Designing a nanobody against a Sulfolobaceae DUF5615 protein

A glutamate stood out as the only charged residue in a patch of tyrosines and other largely nonpolar side chains on the target, a DUF5615 domain-containing protein from Sulfolobaceae (the sequence may cover just one domain). The binder was a 125-residue nanobody. All structures here were computed, so every effect on binding is a prediction rather than a measurement.

Target sequence: MIPIIFDLSLKGFYKWCKKRLEYLGFEPMVTPYRYDYQIMIYAELINGIVVTTDKDFLKFKRAVVLKNDKYEKMYVRMLKEIHRILEA

Starting nanobody: QVQLQESGGGLVQAGGSLRLSCAASGRTDSLSVMGWFRKAPGKEREFVAAIVLSSGNTYYADSVKGRFAFSRDNAKNTVYLQMNSLKPEDTAVYYCVAAEKDNYYPLRAEHVDYWGQGTQVTVSS

In silico complex, binder last:
Amino acid sequence: MIPIIFDLSLKGFYKWCKKRLEYLGFEPMVTPYRYDYQIMIYAELINGIVVTTDKDFLKFKRAVVLKNDKYEKMYVRMLKEIHRILEA
Amino acid sequence: QVQLQESGGGLVQAGGSLRLSCAASGRTDSLSVMGWFRKAPGKEREFVAAIVLSSGNTYYADSVKGRFAFSRDNAKNTVYLQMNSLKPEDTAVYYCVAAEKDNYYPLRAEHVDYWGQGTQVTVSS
């Protein structure tokens, strides 16, 4: 299962989509770290995908960078980006 | 089971450069990450740079980004930190660090598996 690592600012969105992601076979989690380098290294080590609103992650290959929006819109965009990362 | 030995520290004027080396020995195939921390007087230990050994991807603290470059030898047992455009605030003891493959606390100082003895870098104004 592929870990989906949500940054701390997205705990609400994480809770909203947790069961949905689990049904699709993903392993959603909230990061235990606050520093960008820790999150990126952790994601590399576990082959996870980071979900965040922080634009500093745009340069990280396994990151989905979202804009705040309605959760349904954020979810659709997140899945599209996850699919793109996994196809690459 | 892994020993880390730093070298290359010293005294340098502001604007100058130094290259630190860290030789790893022992069961080095168990490592997932190597990196550098530094400790300046009156400050807590600070992350400087890291490399994920499986990918070769490098990560830097914001305070050194663009000035420091992490690399490793083709033999994979030695890593380097090229430090350019040095400033007095870079003065510290620099420690080579490493983490085992099963360590899920990526470079949290209290969970680092191996620490070198440290090498002093002093940047004069």

Residues are numbered sequentially along each chain, not by an antibody scheme. The glutamate was the target's E44, part of a helical stretch that also displayed Y37, Q38, M40, I41, Y42, L45 and I46, with Y33 and F60 in loops. In the starting nanobody, S55, N57 and Y59 of CDR2 all hydrogen-bonded to E44, and V52 lay against I41 and E44. CDR3 covered the target's Y33 and part of the helix, framework residue F47 rested on Y37, and V33 of CDR1 met L45. Each mutant was made from the best design so far, and all replacements were in the nanobody.

A50F yielded a binder predicted to grip the target less firmly than the starting design. The CDR2 alanine had only grazed the target's I41, and phenylalanine packed against it. However, the binder's Y104 and Y105 lost their backbone hydrogen bonds to the target's Y33, and Y104 came away from Y42. The ring may have gained its contact by displacing CDR3.

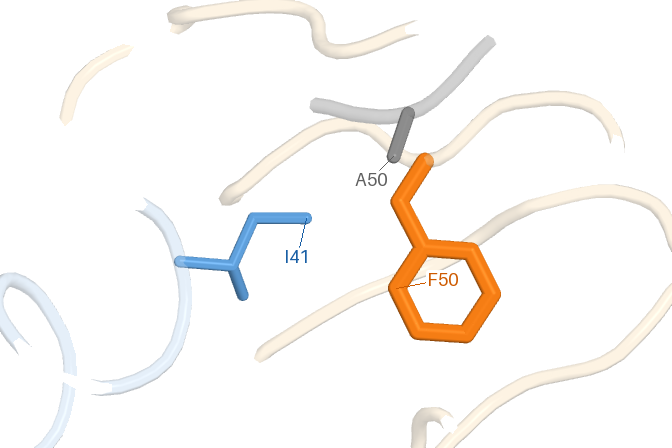
A50F beside the target's I41, with the old side chain gray, the new one orange and target residues blue, as in all the close-ups. In every panel, a dashed line is a polar contact in that particular model; the text follows the consensus of the predictions, so the two can differ.

The computed binding call for V52Y/L107R was a large loss. V52 in CDR2 had sat against the target's I41 and E44, while L107 in CDR3 lightly touched Y37, Q38 and I41. The mutant could not be placed reliably on the target. A bulky ring in a valine's space and a charge near I41 were both plausible causes.

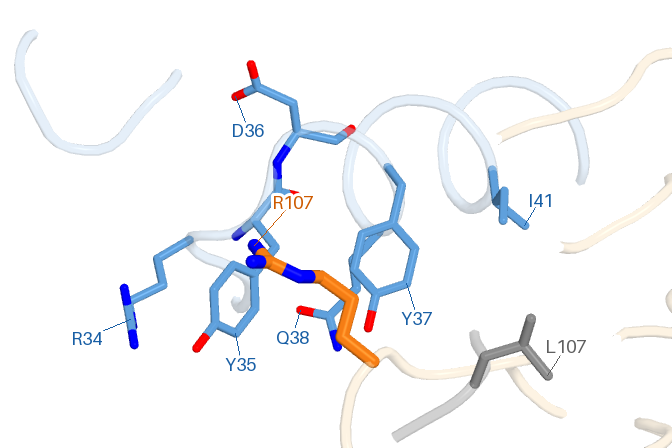
L107R overlaid on the earlier pose, near the target's Y37, Q38 and I41.

Adding A50I/S55P/Y104W was expected to make binding much weaker. Proline removed the CDR2 hydroxyl that had bonded to the target's E44. The other replacements enlarged the side chain beside I41 and the CDR3 residue that had lain on Y42 and I46. No dependable pose emerged to show which mattered most.

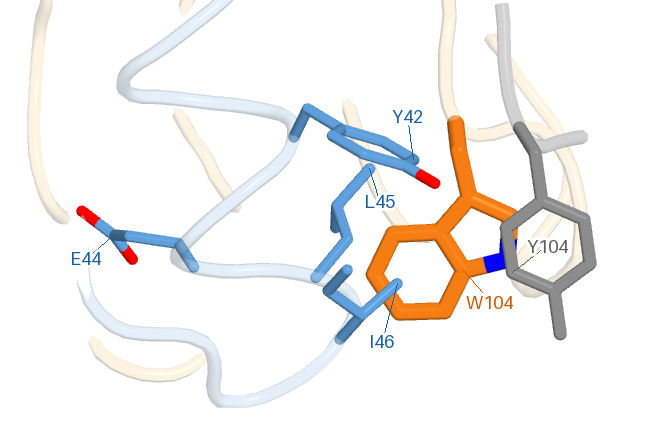
Y104W overlaid on the earlier pose, with the target's Y42, E44, L45 and I46.

Y59S gave a binder modelled to hold the target far less firmly than the starting design. This CDR2 tyrosine had done two jobs, packing against the target's M40, I41 and E44 and hydrogen-bonding to E44. With serine, the binder's position became uncertain. Serine kept a hydroxyl, but it was probably too short to reach the glutamate and had no ring to cover the helix.

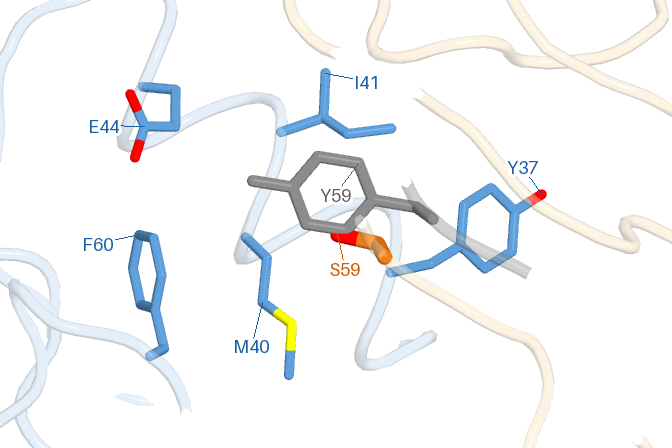
Y59S with the target's Y37, M40, I41, E44 and F60.

For Y105R, the predicted result was essentially no change, and the starting design was kept. The CDR3 tyrosine had packed on the target's Y33 and bonded to it through the backbone, whereas arginine only brushed it. Those contacts apparently contributed little overall.

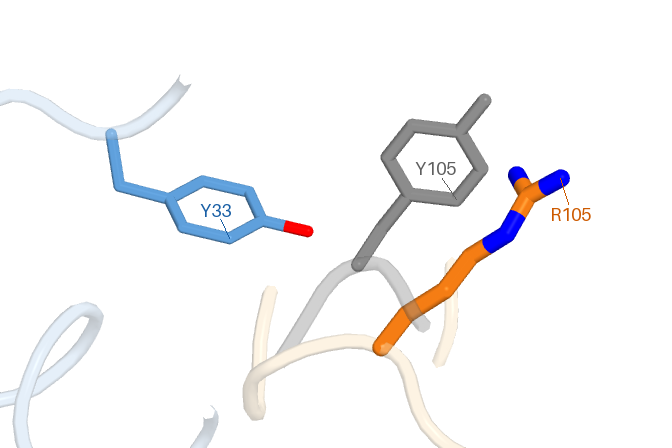
Y105R next to the target's Y33.

Adding S54R/A109P/V112I was predicted to tighten binding, and this mutant became the best design so far. None of the three original residues had kept steady contact with the target. From CDR2, the long arginine reached out to hydrogen-bond with the target's N47 and the backbone of E44. P109 and I112 made no lasting contact, though they could have shaped CDR3. Meanwhile, the binder's V33 loosened from L45, and Y104 gave up its Y33 bond and Y42 packing, now resting on L45. The arginine offered the most visible explanation, but it was never tested alone.

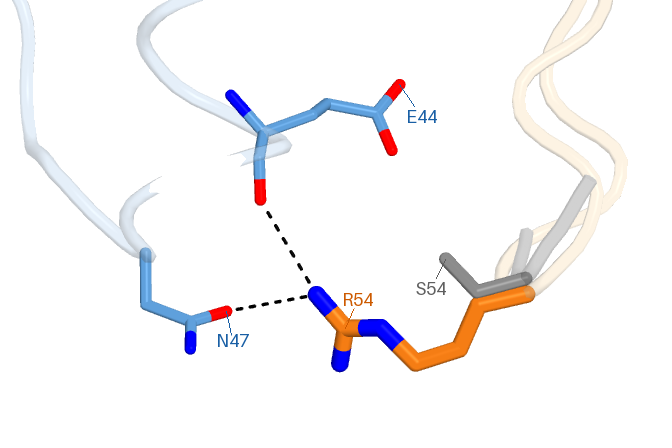
S54R with the target's E44 and N47.

N103L/Y104M produced a binder expected to grip less firmly than the best design so far. In CDR3, leucine packed on the target's L45, which N103 had scarcely reached. Methionine lost the tyrosine's packing on that same residue and formed a backbone hydrogen bond to Y33. The contacts alone did not explain why this exchange was unfavorable.

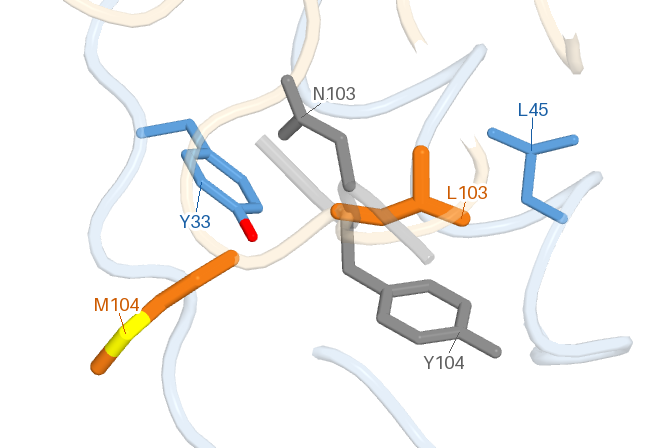
N103L/Y104M near the target's Y33 and L45, with the old binder overlaid on the new pose.

The predicted call for S55N/L107I was a heavy loss. Both replacements looked conservative, yet the model found no convincing way to dock the mutant. Asparagine can donate hydrogen bonds, but it might not have matched the short serine's geometry at the target's E44. Isoleucine, which branches closer to the backbone than leucine, could also have fitted poorly beside Y37, Q38 and I41.

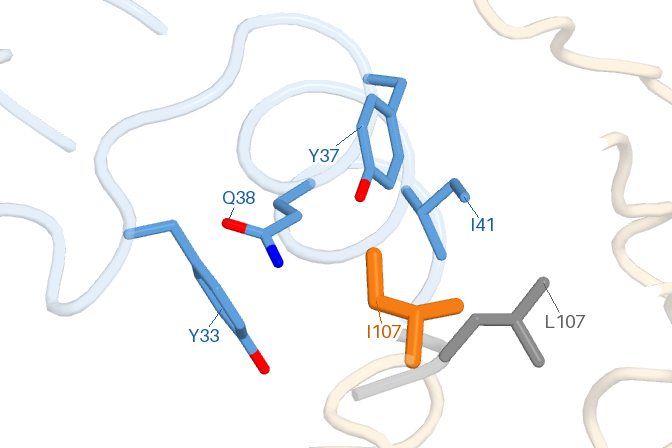
L107I with the target's Y33, Y37, Q38 and I41.

Introducing N57R/Y104G was expected to weaken binding sharply, and it left the pose unresolved. N57 had both packed against and bonded to the target's E44. Arginine complements a glutamate in charge, but may have been too long for this close contact. Glycine also removed the side chain that lay on L45 and probably made CDR3 more flexible, so either replacement could have been responsible.

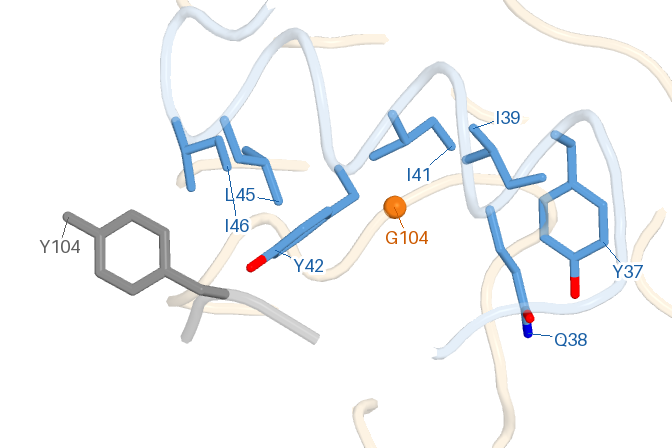
Y104G overlaid on the earlier pose, near the target's I41, Y42, L45 and I46.

V52G/S55D/Y104V yielded a binder with a far weaker predicted grip than the best design so far. Glycine removed the valine's packing on the target's I41 and E44, aspartate put a negative charge where serine had bonded to E44, and a short valine replaced the ring on L45. No trustworthy pose was found. Charge repulsion and lost packing were reasonable suspects, but could not be separated.

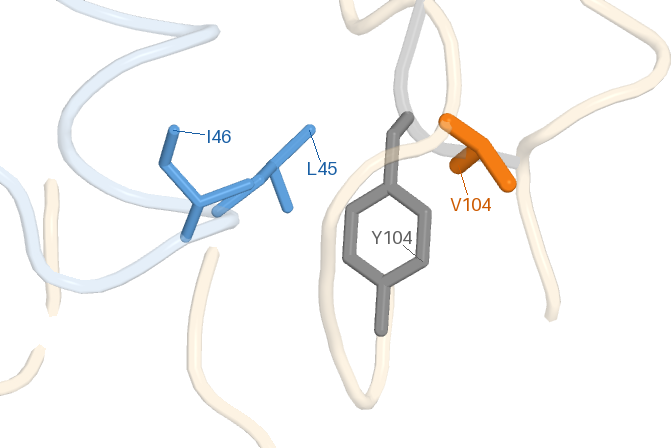
Y104V with the target's L45 and I46.

The modelled binding call for V33L/P106Y was a loss. In CDR1, leucine skimmed the target's I41 and L45 just as valine had. In CDR3, P106 had nestled among the target's Y33, Q38, I41 and Y42, whereas tyrosine packed on I41 and L45. The binder's L107 moved onto Y33 and Q38, and Y104 regained its backbone bond, but V52 left I41 and R108 left Y33. The loop seemed to have rearranged around the larger residue.

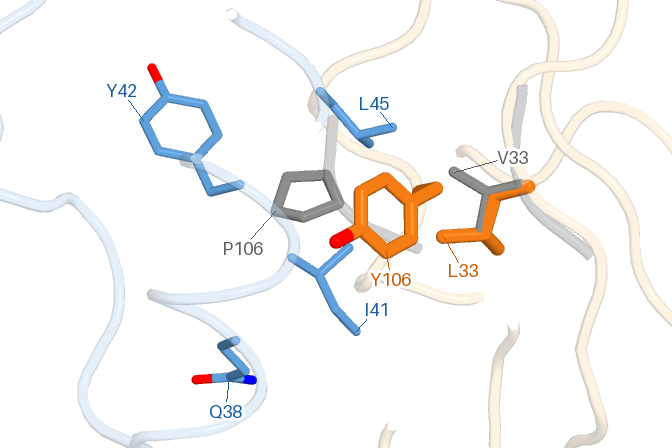
V33L/P106Y near the target's Q38, I41, Y42 and L45, with the old binder overlaid on the new pose.

Adding A50V/V52K was predicted to make binding much weaker. Both CDR2 positions faced the target's I41, and V52 also packed on E44. Lysine might in principle have paired with the glutamate, but the mutant had no credible pose. Burying a charge against I41, or crowding it from position 50, may have outweighed any attraction.

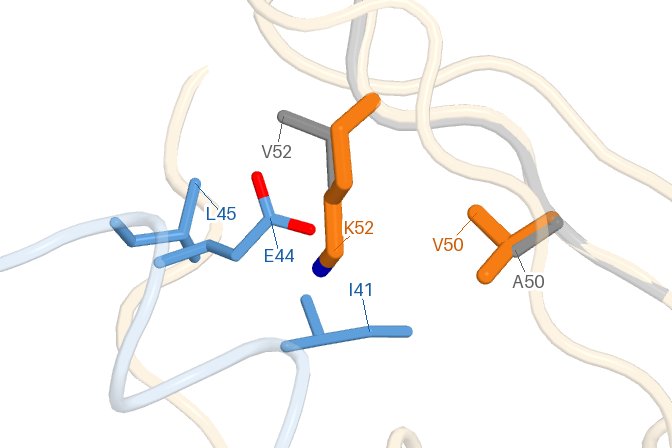
A50V/V52K overlaid on the earlier pose, with the target's I41, E44 and L45.

P106V/L107A gave a binder computed to hold on less firmly than the best design so far. Valine packed on the target's L45 instead of the proline's cluster of partners, and alanine settled against Q38. The binder's V52 slid from I41 to L45, V33 met L45, and F47 picked up I41. The interface appeared to have shifted, and its new contacts did not compensate.

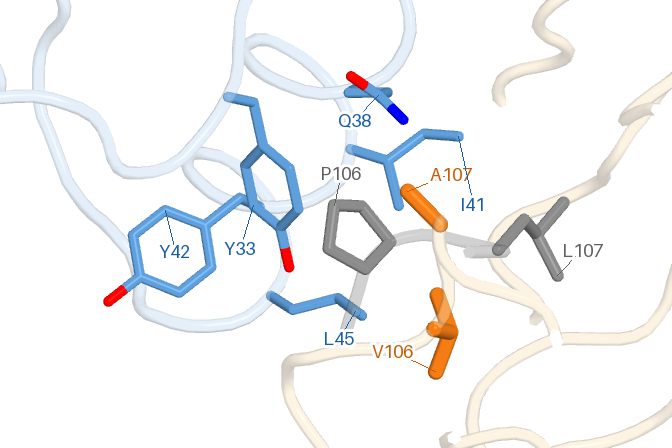
P106V/L107A with the target's Y33, Q38, I41, Y42 and L45.

For P106I/L107R, the prediction was a large loss, with no well-defined placement on the target. Isoleucine was nonpolar but lacked the ring with which proline constrains the backbone, and arginine again brought a charge near the target's Y37, Q38 and I41. Both mutants containing L107R fared badly, though each carried a second replacement.

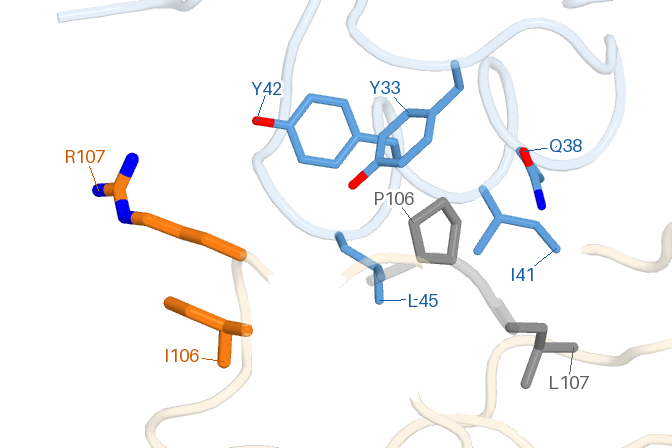
P106I/L107R overlaid on the earlier pose, among the target's Y33, Q38, I41, Y42 and L45.

Adding Y104L was expected to make binding tighter, and it was carried forward. The CDR3 tyrosine had rested on the target's L45, and leucine packed against the neighboring I46. Its size and shape probably suited this aliphatic end of the helix. Tryptophan, methionine, glycine and valine had appeared here only alongside other replacements, so those mutants had said little about the position itself.

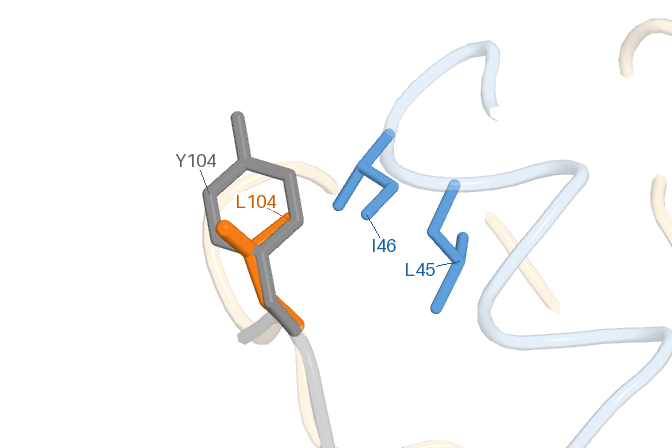
Y104L with the target's L45 and I46.

A99Q/R108I yielded a binder predicted to grip more firmly than the best design so far, which it replaced. Both positions were in CDR3, and neither alanine nor glutamine at 99 held a steady contact. R108 had packed on the target's Y33, and isoleucine kept that contact while adding Q38. A compact nonpolar side chain may have fitted this uncharged spot better, although an indirect effect of Q99 could not be excluded.

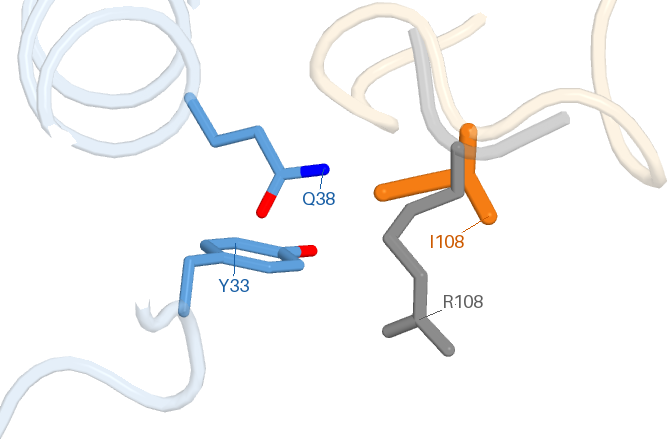
R108I with the target's Y33 and Q38.

The computed call for P106R was a large loss. Arginine still packed on the target's Y33, I41 and Y42, exchanging Q38 for L45. The binder's L104 and L107 gained backbone hydrogen bonds to Y33 and Y37, respectively, and L107 packed on Y37. However, L104 lost its packing on L45, and I108 lost Q38. As with the other replacements at 106, the result suggested that proline's compact, rigid shape seated CDR3 in a way other side chains could not.

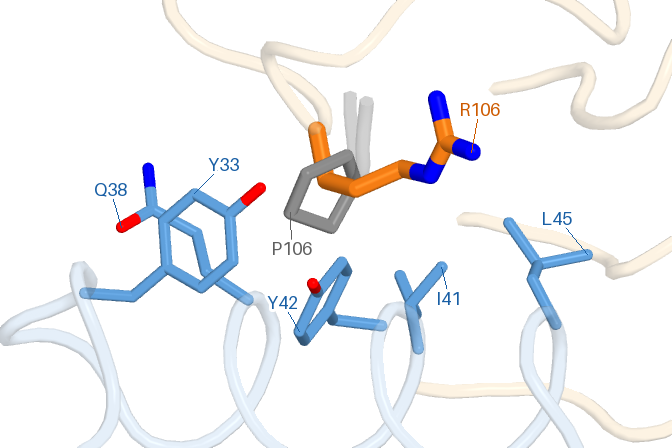
P106R with the target's Y33, Q38, I41, Y42 and L45.

The best design overall carried S54R/A99Q/Y104L/R108I/A109P/V112I. It was predicted to bind far better than the start, and its interface was modelled with confidence.

Final nanobody: QVQLQESGGGLVQAGGSLRLSCAASGRTDSLSVMGWFRKAPGKEREFVAAIVLRSGNTYYADSVKGRFAFSRDNAKNTVYLQMNSLKPEDTAVYYCVAQEKDNLYPLIPEHIDYWGQGTQVTVSS

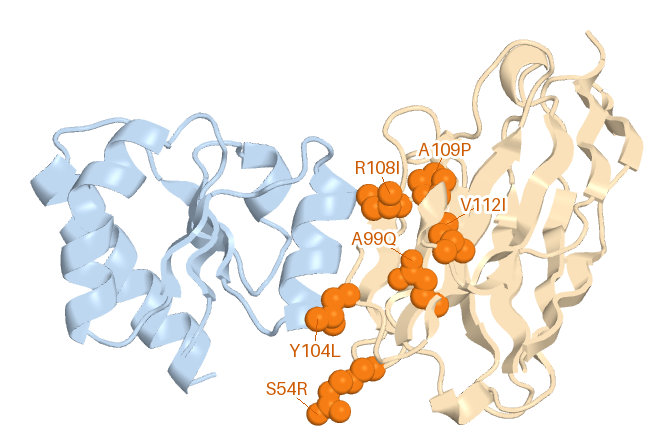
The final complex, with the target pale blue, the binder pale orange and the side chains that differ from the start shown as orange spheres.

Overall, the predictions favored keeping the binder's S55, N57 and Y59 as neutral hydrogen-bonding partners for the target's E44. Y59 had the clearest support, its ring also covering M40 and I41. A small nonpolar V52 against I41 and E44, with F47 on Y37, completed that side. R54 arrived in an improved mutant, but its hydrogen bonds were not among the final contacts.

In CDR3, the models favored compact nonpolar residues: leucine at 104 on the target's L45 and I46, proline at 106 among Y33, Q38, I41 and Y42, leucine at 107 on I41, and isoleucine at 108 on Y33 and Q38. Position 105 tolerated arginine, and extra backbone bonds to Y33 did not signal better predicted binding. The changes to avoid were a bulky ring at 50, a serine at 59 and replacing P106. On evidence from combined replacements only, the predictions also weighed against altering V52, S55 or N57, or placing a charge at 107.